# Side-chain swaps in a minibinder for a bacterial ferredoxin

The target is the ferredoxin subunit of a bacterial non-heme iron oxygenase.

Target sequence: MGEFVKVAKTSDIPAGTVKSFVVENEVIAIFNLNNNYYALKDQCSHMELPLSDGILEDDIIVCAYHGAEFDIKTGDVLCMPAVEPVESFEVKVEDEQIYVSID

Starting binder sequence: SARREIILKNRDFVHWAWSLVENGEVPEERLEEARRRFDELMRDLEDVRGFLPPALYQRLKDAFTAGFDMFVDEFRRVRRELENQ

Predicted structure:
Amino acid sequence: MGEFVKVAKTSDIPAGTVKSFVVENEVIAIFNLNNNYYALKDQCSHMELPLSDGILEDDIIVCAYHGAEFDIKTGDVLCMPAVEPVESFEVKVEDEQIYVSID
Amino acid sequence: SARREIILKNRDFVHWAWSLVENGEVPEERLEEARRRFDELMRDLEDVRGFLPPALYQRLKDAFTAGFDMFVDEFRRVRRELENQ
């Protein structure tokens, strides 16, 4: 468990959206699903292709490039063709600020 | 939007195509159908090219093509396995 780093305000990420941030040399996608916040590495199965370019449908992020679907809470693969999960990060919210733990 | 539409069209095509492999539905006519649908998807991408940032268009084109090539390879592998049973 790494230290929590302040990334954004809750107002920066409207409900039902995803935004990309650079945090300690990681590119992180942060999702707002019904005012619950989740974080995944902003990288689909190909190097440097951002998951945040995709389409968020409920708790599923659809990769723009491969059509793969991932659970935004866990990074788990939901369907072929993706076979590897996306790295997830712990998120906490305090005083309308979003913090992410990069390990 | 044009971006959302093409991304979801690719998702739908990819899901359909890979369901064939997953279910062992690999007669050659299914591969021919997949190729026709892929060609249609690529034409749809070209039709919306003017509405996309150039870098995004190129990434989509390259990724859709690479993904289809992976599907074809796996389709043929599964077909060979079933023919050897």

All structures and binding effects described here are computed, and none has been measured.

## Design 1: binder positions 8 and 60

With valine in place of Leu8 and phenylalanine in place of Leu60, the binder is predicted to bind more weakly. In helix 1, Leu8 rests against the target's Ile55, which the shorter valine hardly reaches. In helix 3, phenylalanine keeps the leucine's partners, target Ala64 and Tyr65. Lost hydrophobic packing at position 8 is a plausible cause, though the swaps are not separated. The starting sequence remains the working design.

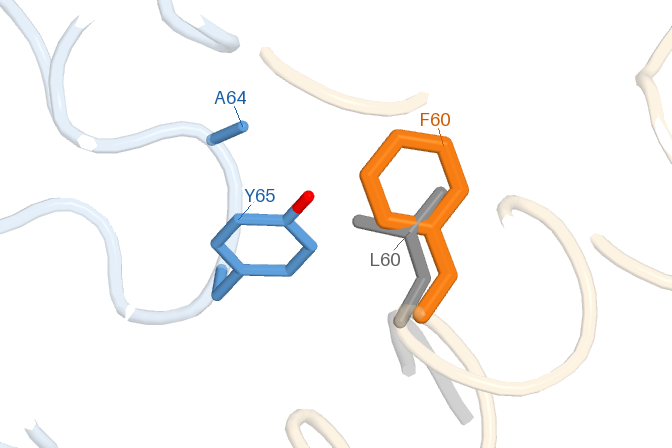
Phenylalanine in place of Leu60 beside target Ala64 and Tyr65, with the old side chain gray, the new one orange and target residues blue. Throughout, dashed lines are the polar contacts of just the one model drawn; only those that persist from model to model count as bonds in the text.

## Design 2: binder position 8

Asparagine in place of Leu8, on its own, is disfavored by the calculation. The small polar amide only grazes target Ile55 and Glu57. The binder's Asn10 and Val14 pick up contacts elsewhere, but these apparently cannot replace a hydrophobic side chain covering Ile55. Leu8 stays.

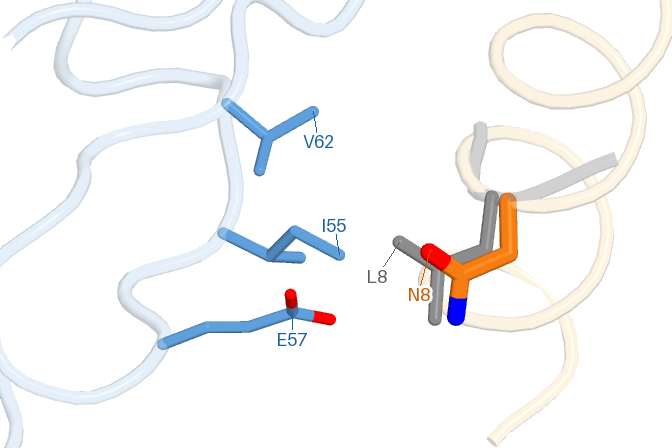
Asparagine in place of Leu8, with target Ile55, Glu57 and Val62.

## Design 3: binder position 63

Proline in place of Ala63 is expected to reduce affinity. Alanine lies against target Tyr65, and proline extends that contact to Leu49 and His66, while the binder's Leu56 loses Tyr65. Proline has no backbone NH for helical hydrogen bonding, so strain in helix 3 may outweigh the wider contact. The alanine is kept.

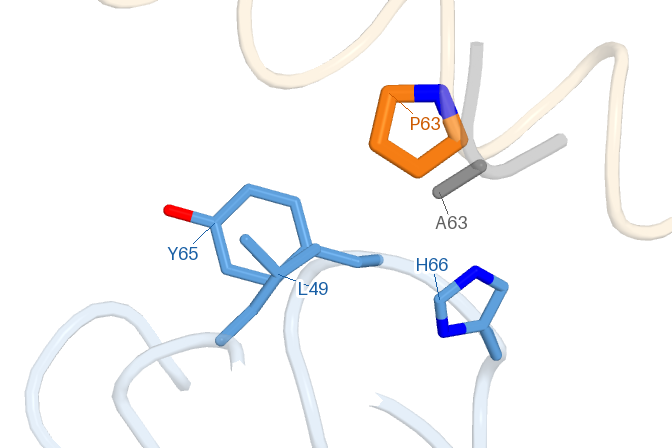
Proline in place of Ala63, with target Leu49, Tyr65 and His66.

## Design 4: binder positions 59 and 64

Tryptophan in place of Arg59, together with leucine in place of Phe64, is strongly disfavored by the calculation. In the working design both helix 3 residues touch target Tyr65, and Arg59 also hydrogen-bonds to it and forms a salt bridge with target Asp53. The variant cannot be placed reliably on the target, so its contacts are unknown. Changing two neighbors of Tyr65 at once may be too disruptive, and neither swap is retained.

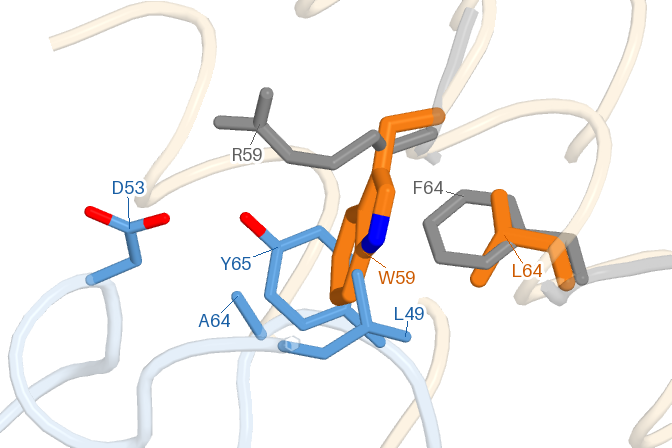
Tryptophan in place of Arg59 and leucine in place of Phe64, laid onto the earlier design's pose, with target Leu49, Asp53, Ala64 and Tyr65.

## Design 5: binder positions 3 and 11

Histidine in place of Arg3 and tryptophan in place of Arg11 are together expected to hurt. Histidine preserves the hydrogen bond to the backbone of target Asp53. Tryptophan still covers target Val62 and Gly67 and hydrogen-bonds to Glu69, but being neutral, it gives up the arginine's salt bridges to Glu57 and Glu69. That lost charge pairing is the likelier explanation. Both arginines stay.

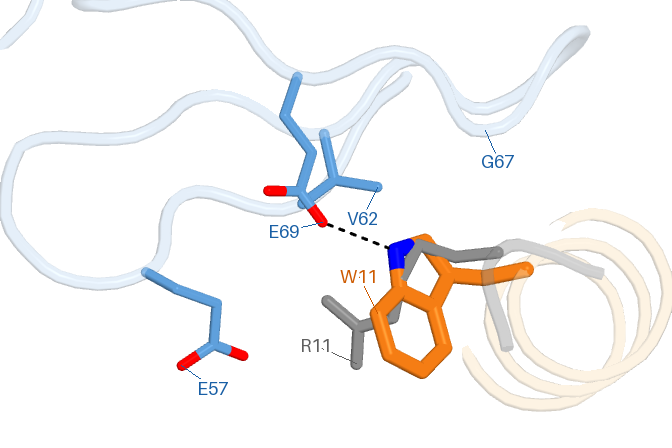
Tryptophan in place of Arg11, with target Glu57, Val62, Gly67 and Glu69.

## Design 6: binder positions 7 and 11

The design with leucine in place of Ile7 and leucine in place of Arg11 is predicted to bind far more weakly. No dependable binding arrangement emerges for it. Ile7 normally fits against target Ile55 and Ala64, where leucine's different branching could matter. At position 11, leucine offers the target's glutamates neither a charge nor a hydrogen bond. Either swap could contribute, and both are dropped.

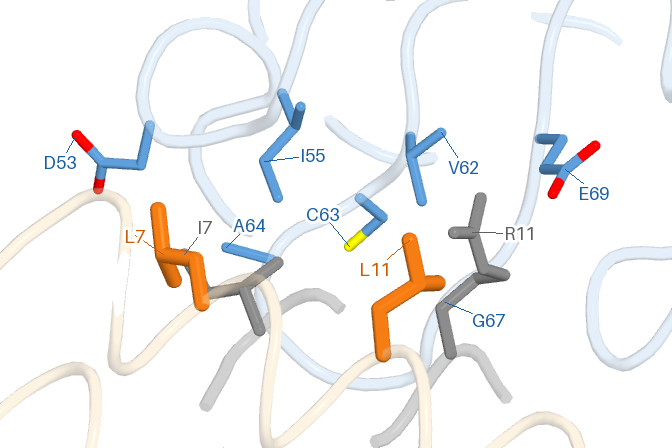
Leucines in place of Arg11 and Ile7, with target Asp53, Ile55, Val62, Cys63, Ala64, Gly67 and Glu69.

## Design 7: binder positions 4 and 14

The calculation disfavors leucine in place of Arg4 combined with isoleucine in place of Val14. Leucine keeps the contact with target Ile55 but loses the salt bridge to Glu57. Isoleucine meets target Pro81 as valine does, yet the binder's Trp18, a helical turn away, no longer touches that proline. Either the missing charge or crowding near Pro81 could be responsible. The working design is unchanged.

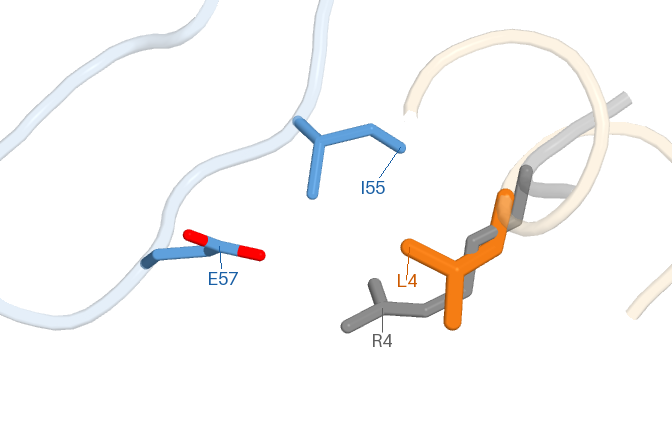
Leucine in place of Arg4, with target Ile55 and Glu57.

## Design 8: binder positions 15 and 56

Glutamine in place of His15 and alanine in place of Leu56 are together expected to enhance affinity. Glutamine trades histidine's hydrogen bond to the backbone of target Gly67 for one to Glu69, and stays against Cys79. Nearby, the binder's Leu8 gains contact with target Val62, and its Arg11 settles against Glu69.

In helix 3, Ala56 falls short of target Tyr65, and the binder's Arg59 loses its hold on Asp53 and Tyr65. A better seat for helix 1 may outweigh those losses, although neither swap is tested alone. This becomes the working design.

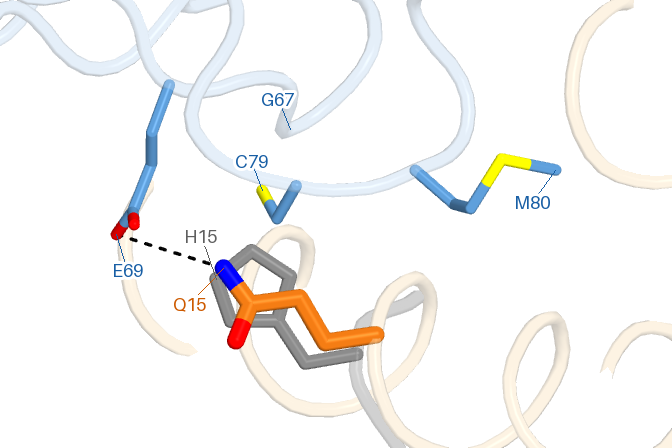
Glutamine in place of His15, with target Gly67, Glu69, Cys79 and Met80.

## Design 9: binder position 10

With histidine in place of Asn10, the binder is predicted to bind more tightly. Asparagine only skims the target loop and strand from Ala64 to Gly67, whereas histidine rests against the target's His66. The flat, larger ring probably supplies contact surface that the short amide lacks. His10 joins the working design.

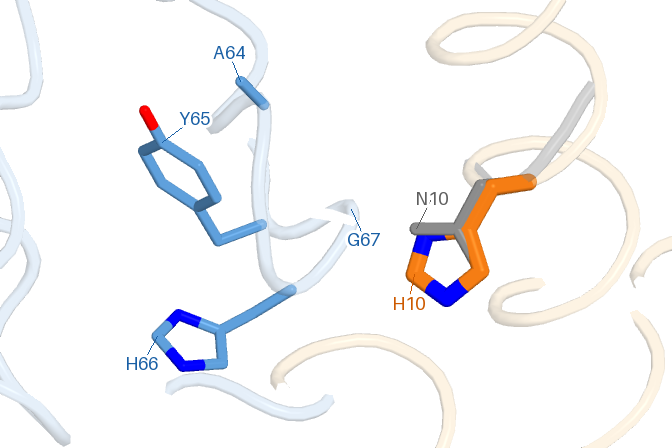
Histidine in place of Asn10, with target Ala64, Tyr65, His66 and Gly67.

## Design 10: binder positions 9 and 64

Alanine in place of Lys9, paired with tryptophan in place of Phe64, is favored by the calculation. Position 9 makes no lasting target contact with either residue. The binder's Phe64 by now has only a glancing contact with target Ala64 and Tyr65. Tryptophan lies against Tyr65 and hydrogen-bonds to the Ala64 backbone, which its indole NH allows and phenylalanine's ring does not.

That is the likelier source of the gain, though alanine may also steady helix 1. The binder's Arg4 loses its salt bridge to target Glu57, suggesting that this pairing is dispensable here. Both swaps enter the working design.

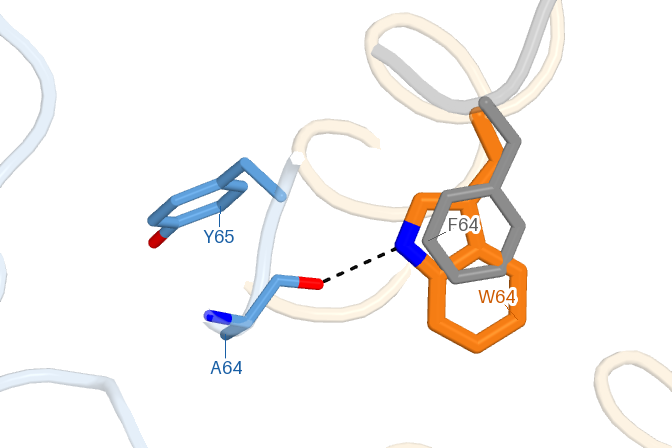
Tryptophan in place of Phe64, with the target's Ala64 and Tyr65.

## Design 11: binder position 79

Lysine in place of Arg79 leaves predicted affinity about the same. This helix 3 position is away from the interface, and the swap conserves its charge. A contact between the binder's Glu22 and target Met80 disappears without evident cost. The working design keeps Arg79.

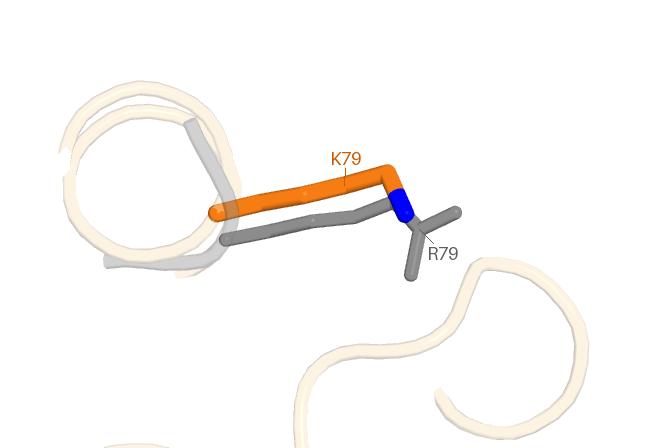
Lysine in place of Arg79, with no target residue close enough to be drawn.

## Design 12: binder positions 5 and 56

Aspartate in place of Glu5 and leucine in place of Ala56 are expected to make little difference. Neither acid at position 5 engages the target. The restored leucine touches target Asp53 and Tyr65, and the binder's Arg4 regains its salt bridge to Glu57, while Arg11 loses its packing against Glu69. These changes may offset one another, or simply matter little. Neither swap is adopted.

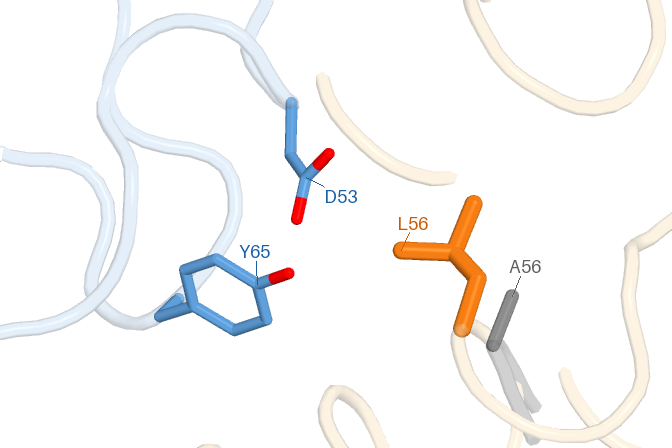
Leucine in place of Ala56, with target Asp53 and Tyr65.

## Design 13: binder positions 4 and 63

Methionine in place of Arg4 with proline in place of Ala63 is expected to reduce affinity sharply. Methionine maintains the contact with target Ile55, and proline adds Leu49 to the Tyr65 contact, while the binder's Arg11 stops resting against Glu69. These modest shifts do not explain so large a drop. Helix strain is again a suspect, given design 3, but methionine may share the blame. The working design stands.

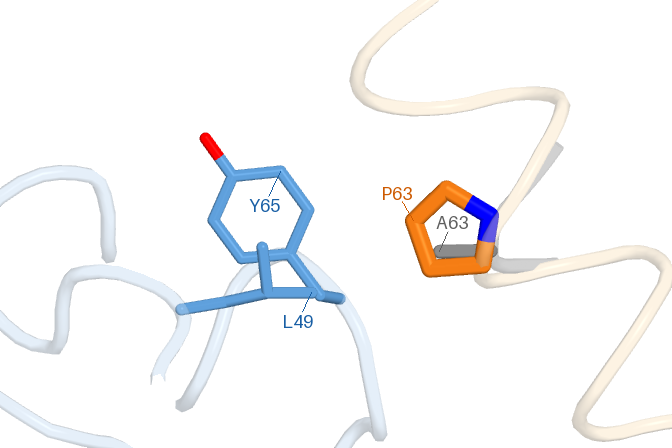
Proline in place of Ala63, with target Leu49 and Tyr65.

## Design 14: binder positions 57 and 59

With phenylalanine in place of Tyr57 and alanine in place of Arg59, predicted binding is essentially unchanged. Position 57 has no persistent target contact either way. Arg59 is once more hydrogen-bonded to target Tyr65 in the working design, and alanine scarcely reaches that ring. The bond therefore seems to contribute little, as does the binder's Glu22 contact with target Met80, which lapses again. The swaps are not carried forward.

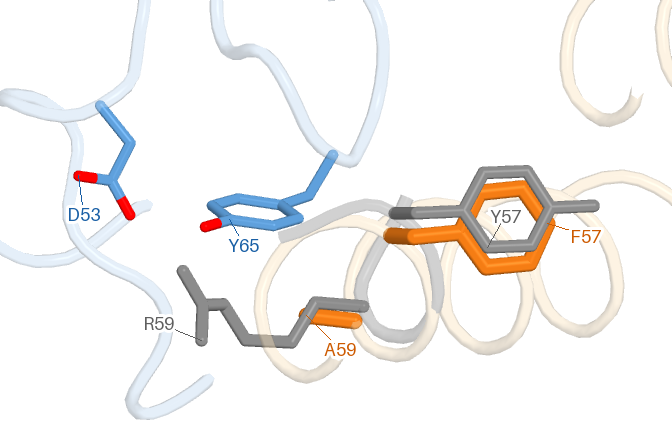
Alanine in place of Arg59 and phenylalanine in place of Tyr57, with target Asp53 and Tyr65.

## Design 15: binder positions 8 and 15

The calculation strongly disfavors asparagine in place of Leu8 alongside methionine in place of Gln15. The variant's position on the target is too uncertain to read contacts from. In the working design, Leu8 spans target Ile55, Glu57 and Val62, and Gln15 donates a hydrogen bond to Glu69, which methionine cannot do. Asparagine is already disfavored alone in design 2, and losing this bond may compound the problem. Both swaps are set aside.

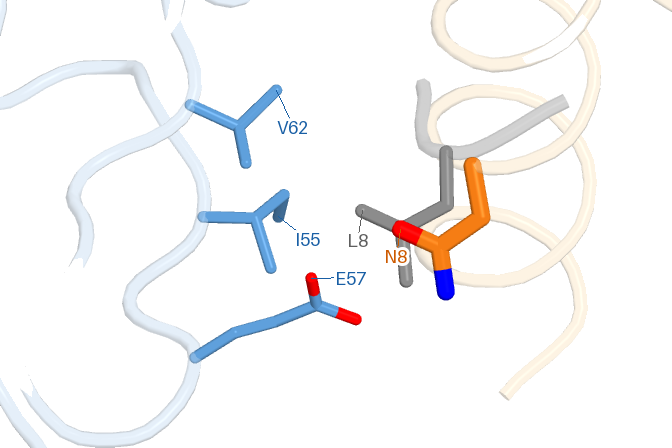
Asparagine in place of Leu8, laid onto the earlier design's pose, with target Ile55, Glu57 and Val62.

## Design 16: binder positions 3 and 60

Aspartate in place of Arg3 and threonine in place of Leu60 give a design predicted to bind much more weakly. Aspartate loses the hydrogen bond to the backbone of target Asp53, and its negative charge may be repelled by that acidic residue. Threonine, smaller and more polar than leucine, keeps target Tyr65 but loses Ala64. Both losses could matter, and the working design retains Arg3 and Leu60.

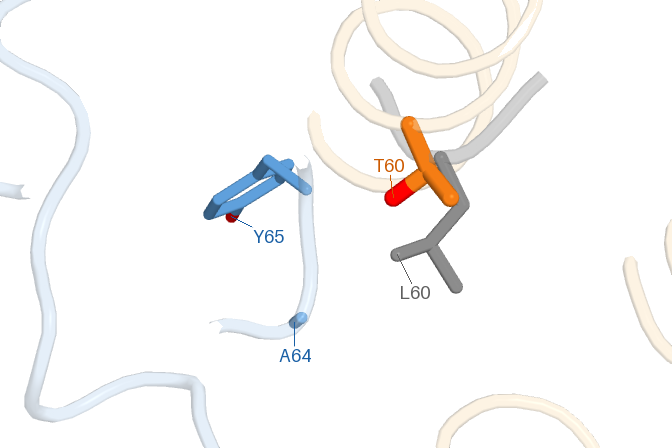
Threonine in place of Leu60, with target Ala64 and Tyr65.

## Design 17: binder position 8

Lysine in place of Leu8 is expected to hurt badly. It forms a salt bridge with target Glu57 but gives up leucine's packing against Ile55, Glu57 and Val62. As with valine and asparagine, the likely problem is poor coverage of a hydrophobic patch, for which the new charge pair does not compensate. Leu8 is retained.

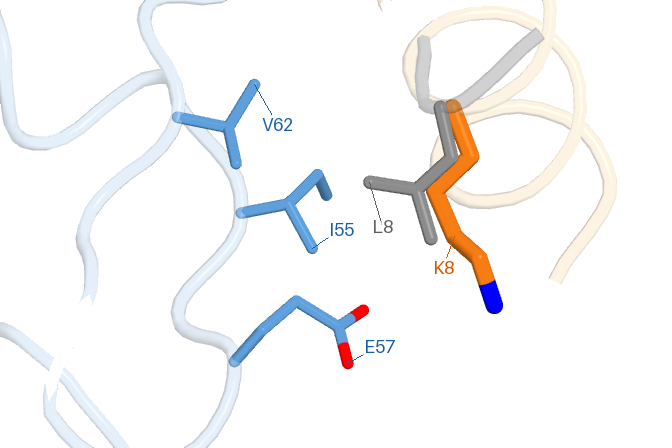
Lysine in place of Leu8, with target Ile55, Glu57 and Val62.

## The final design and what the predictions favor

Design 10 is the best overall, carrying Ala9, His10, Gln15, Ala56 and Trp64. It is predicted to bind far more tightly than the starting binder, and its interface is modelled with confidence.

Final binder sequence: SARREIILAHRDFVQWAWSLVENGEVPEERLEEARRRFDELMRDLEDVRGFLPPAAYQRLKDAWTAGFDMFVDEFRRVRRELENQ

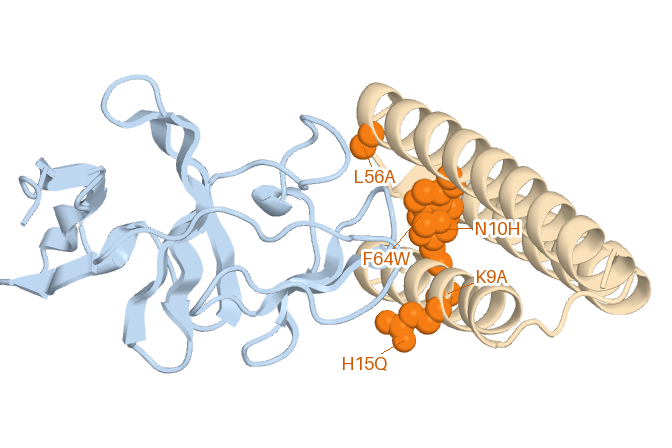
The whole final complex, with the target pale blue, the binder pale orange and side chains that differ from the start as orange spheres.

Along binder helix 1, the predictions favor hydrophobic cover for the target's strand residues, with polar partners for the neighboring acids. Leu8 over target Ile55 and Val62 is the best-supported case, with Ile7 beside it on Ile55 and Ala64. Position 11 appears to need arginine's reach and charge for target Glu57 and Glu69, while hydrogen-bond donors at 3 and 15 suit the Asp53 backbone and Glu69. These three positions are only tested in paired swaps. Histidine is favored over asparagine at 10, against target His66. The binder's Val14 and Trp18 cover the loop at target Met80 and Pro81, though their individual contributions are unknown.

Along helix 3, the predictions favor surrounding target Tyr65 with leucine at 60, a small helix-forming alanine at 63, and tryptophan at 64, which also bonds to the target backbone. Binder positions 5, 9, 56, 57 and 79 look tolerant of the swaps tried, and 59 accepts alanine.

The changes to avoid, on these predictions, are shorter, polar or charged residues at 8 and proline at 63. Paired swaps also argue against removing the charge at 11, placing an acid at 3, or putting a small polar residue at 60.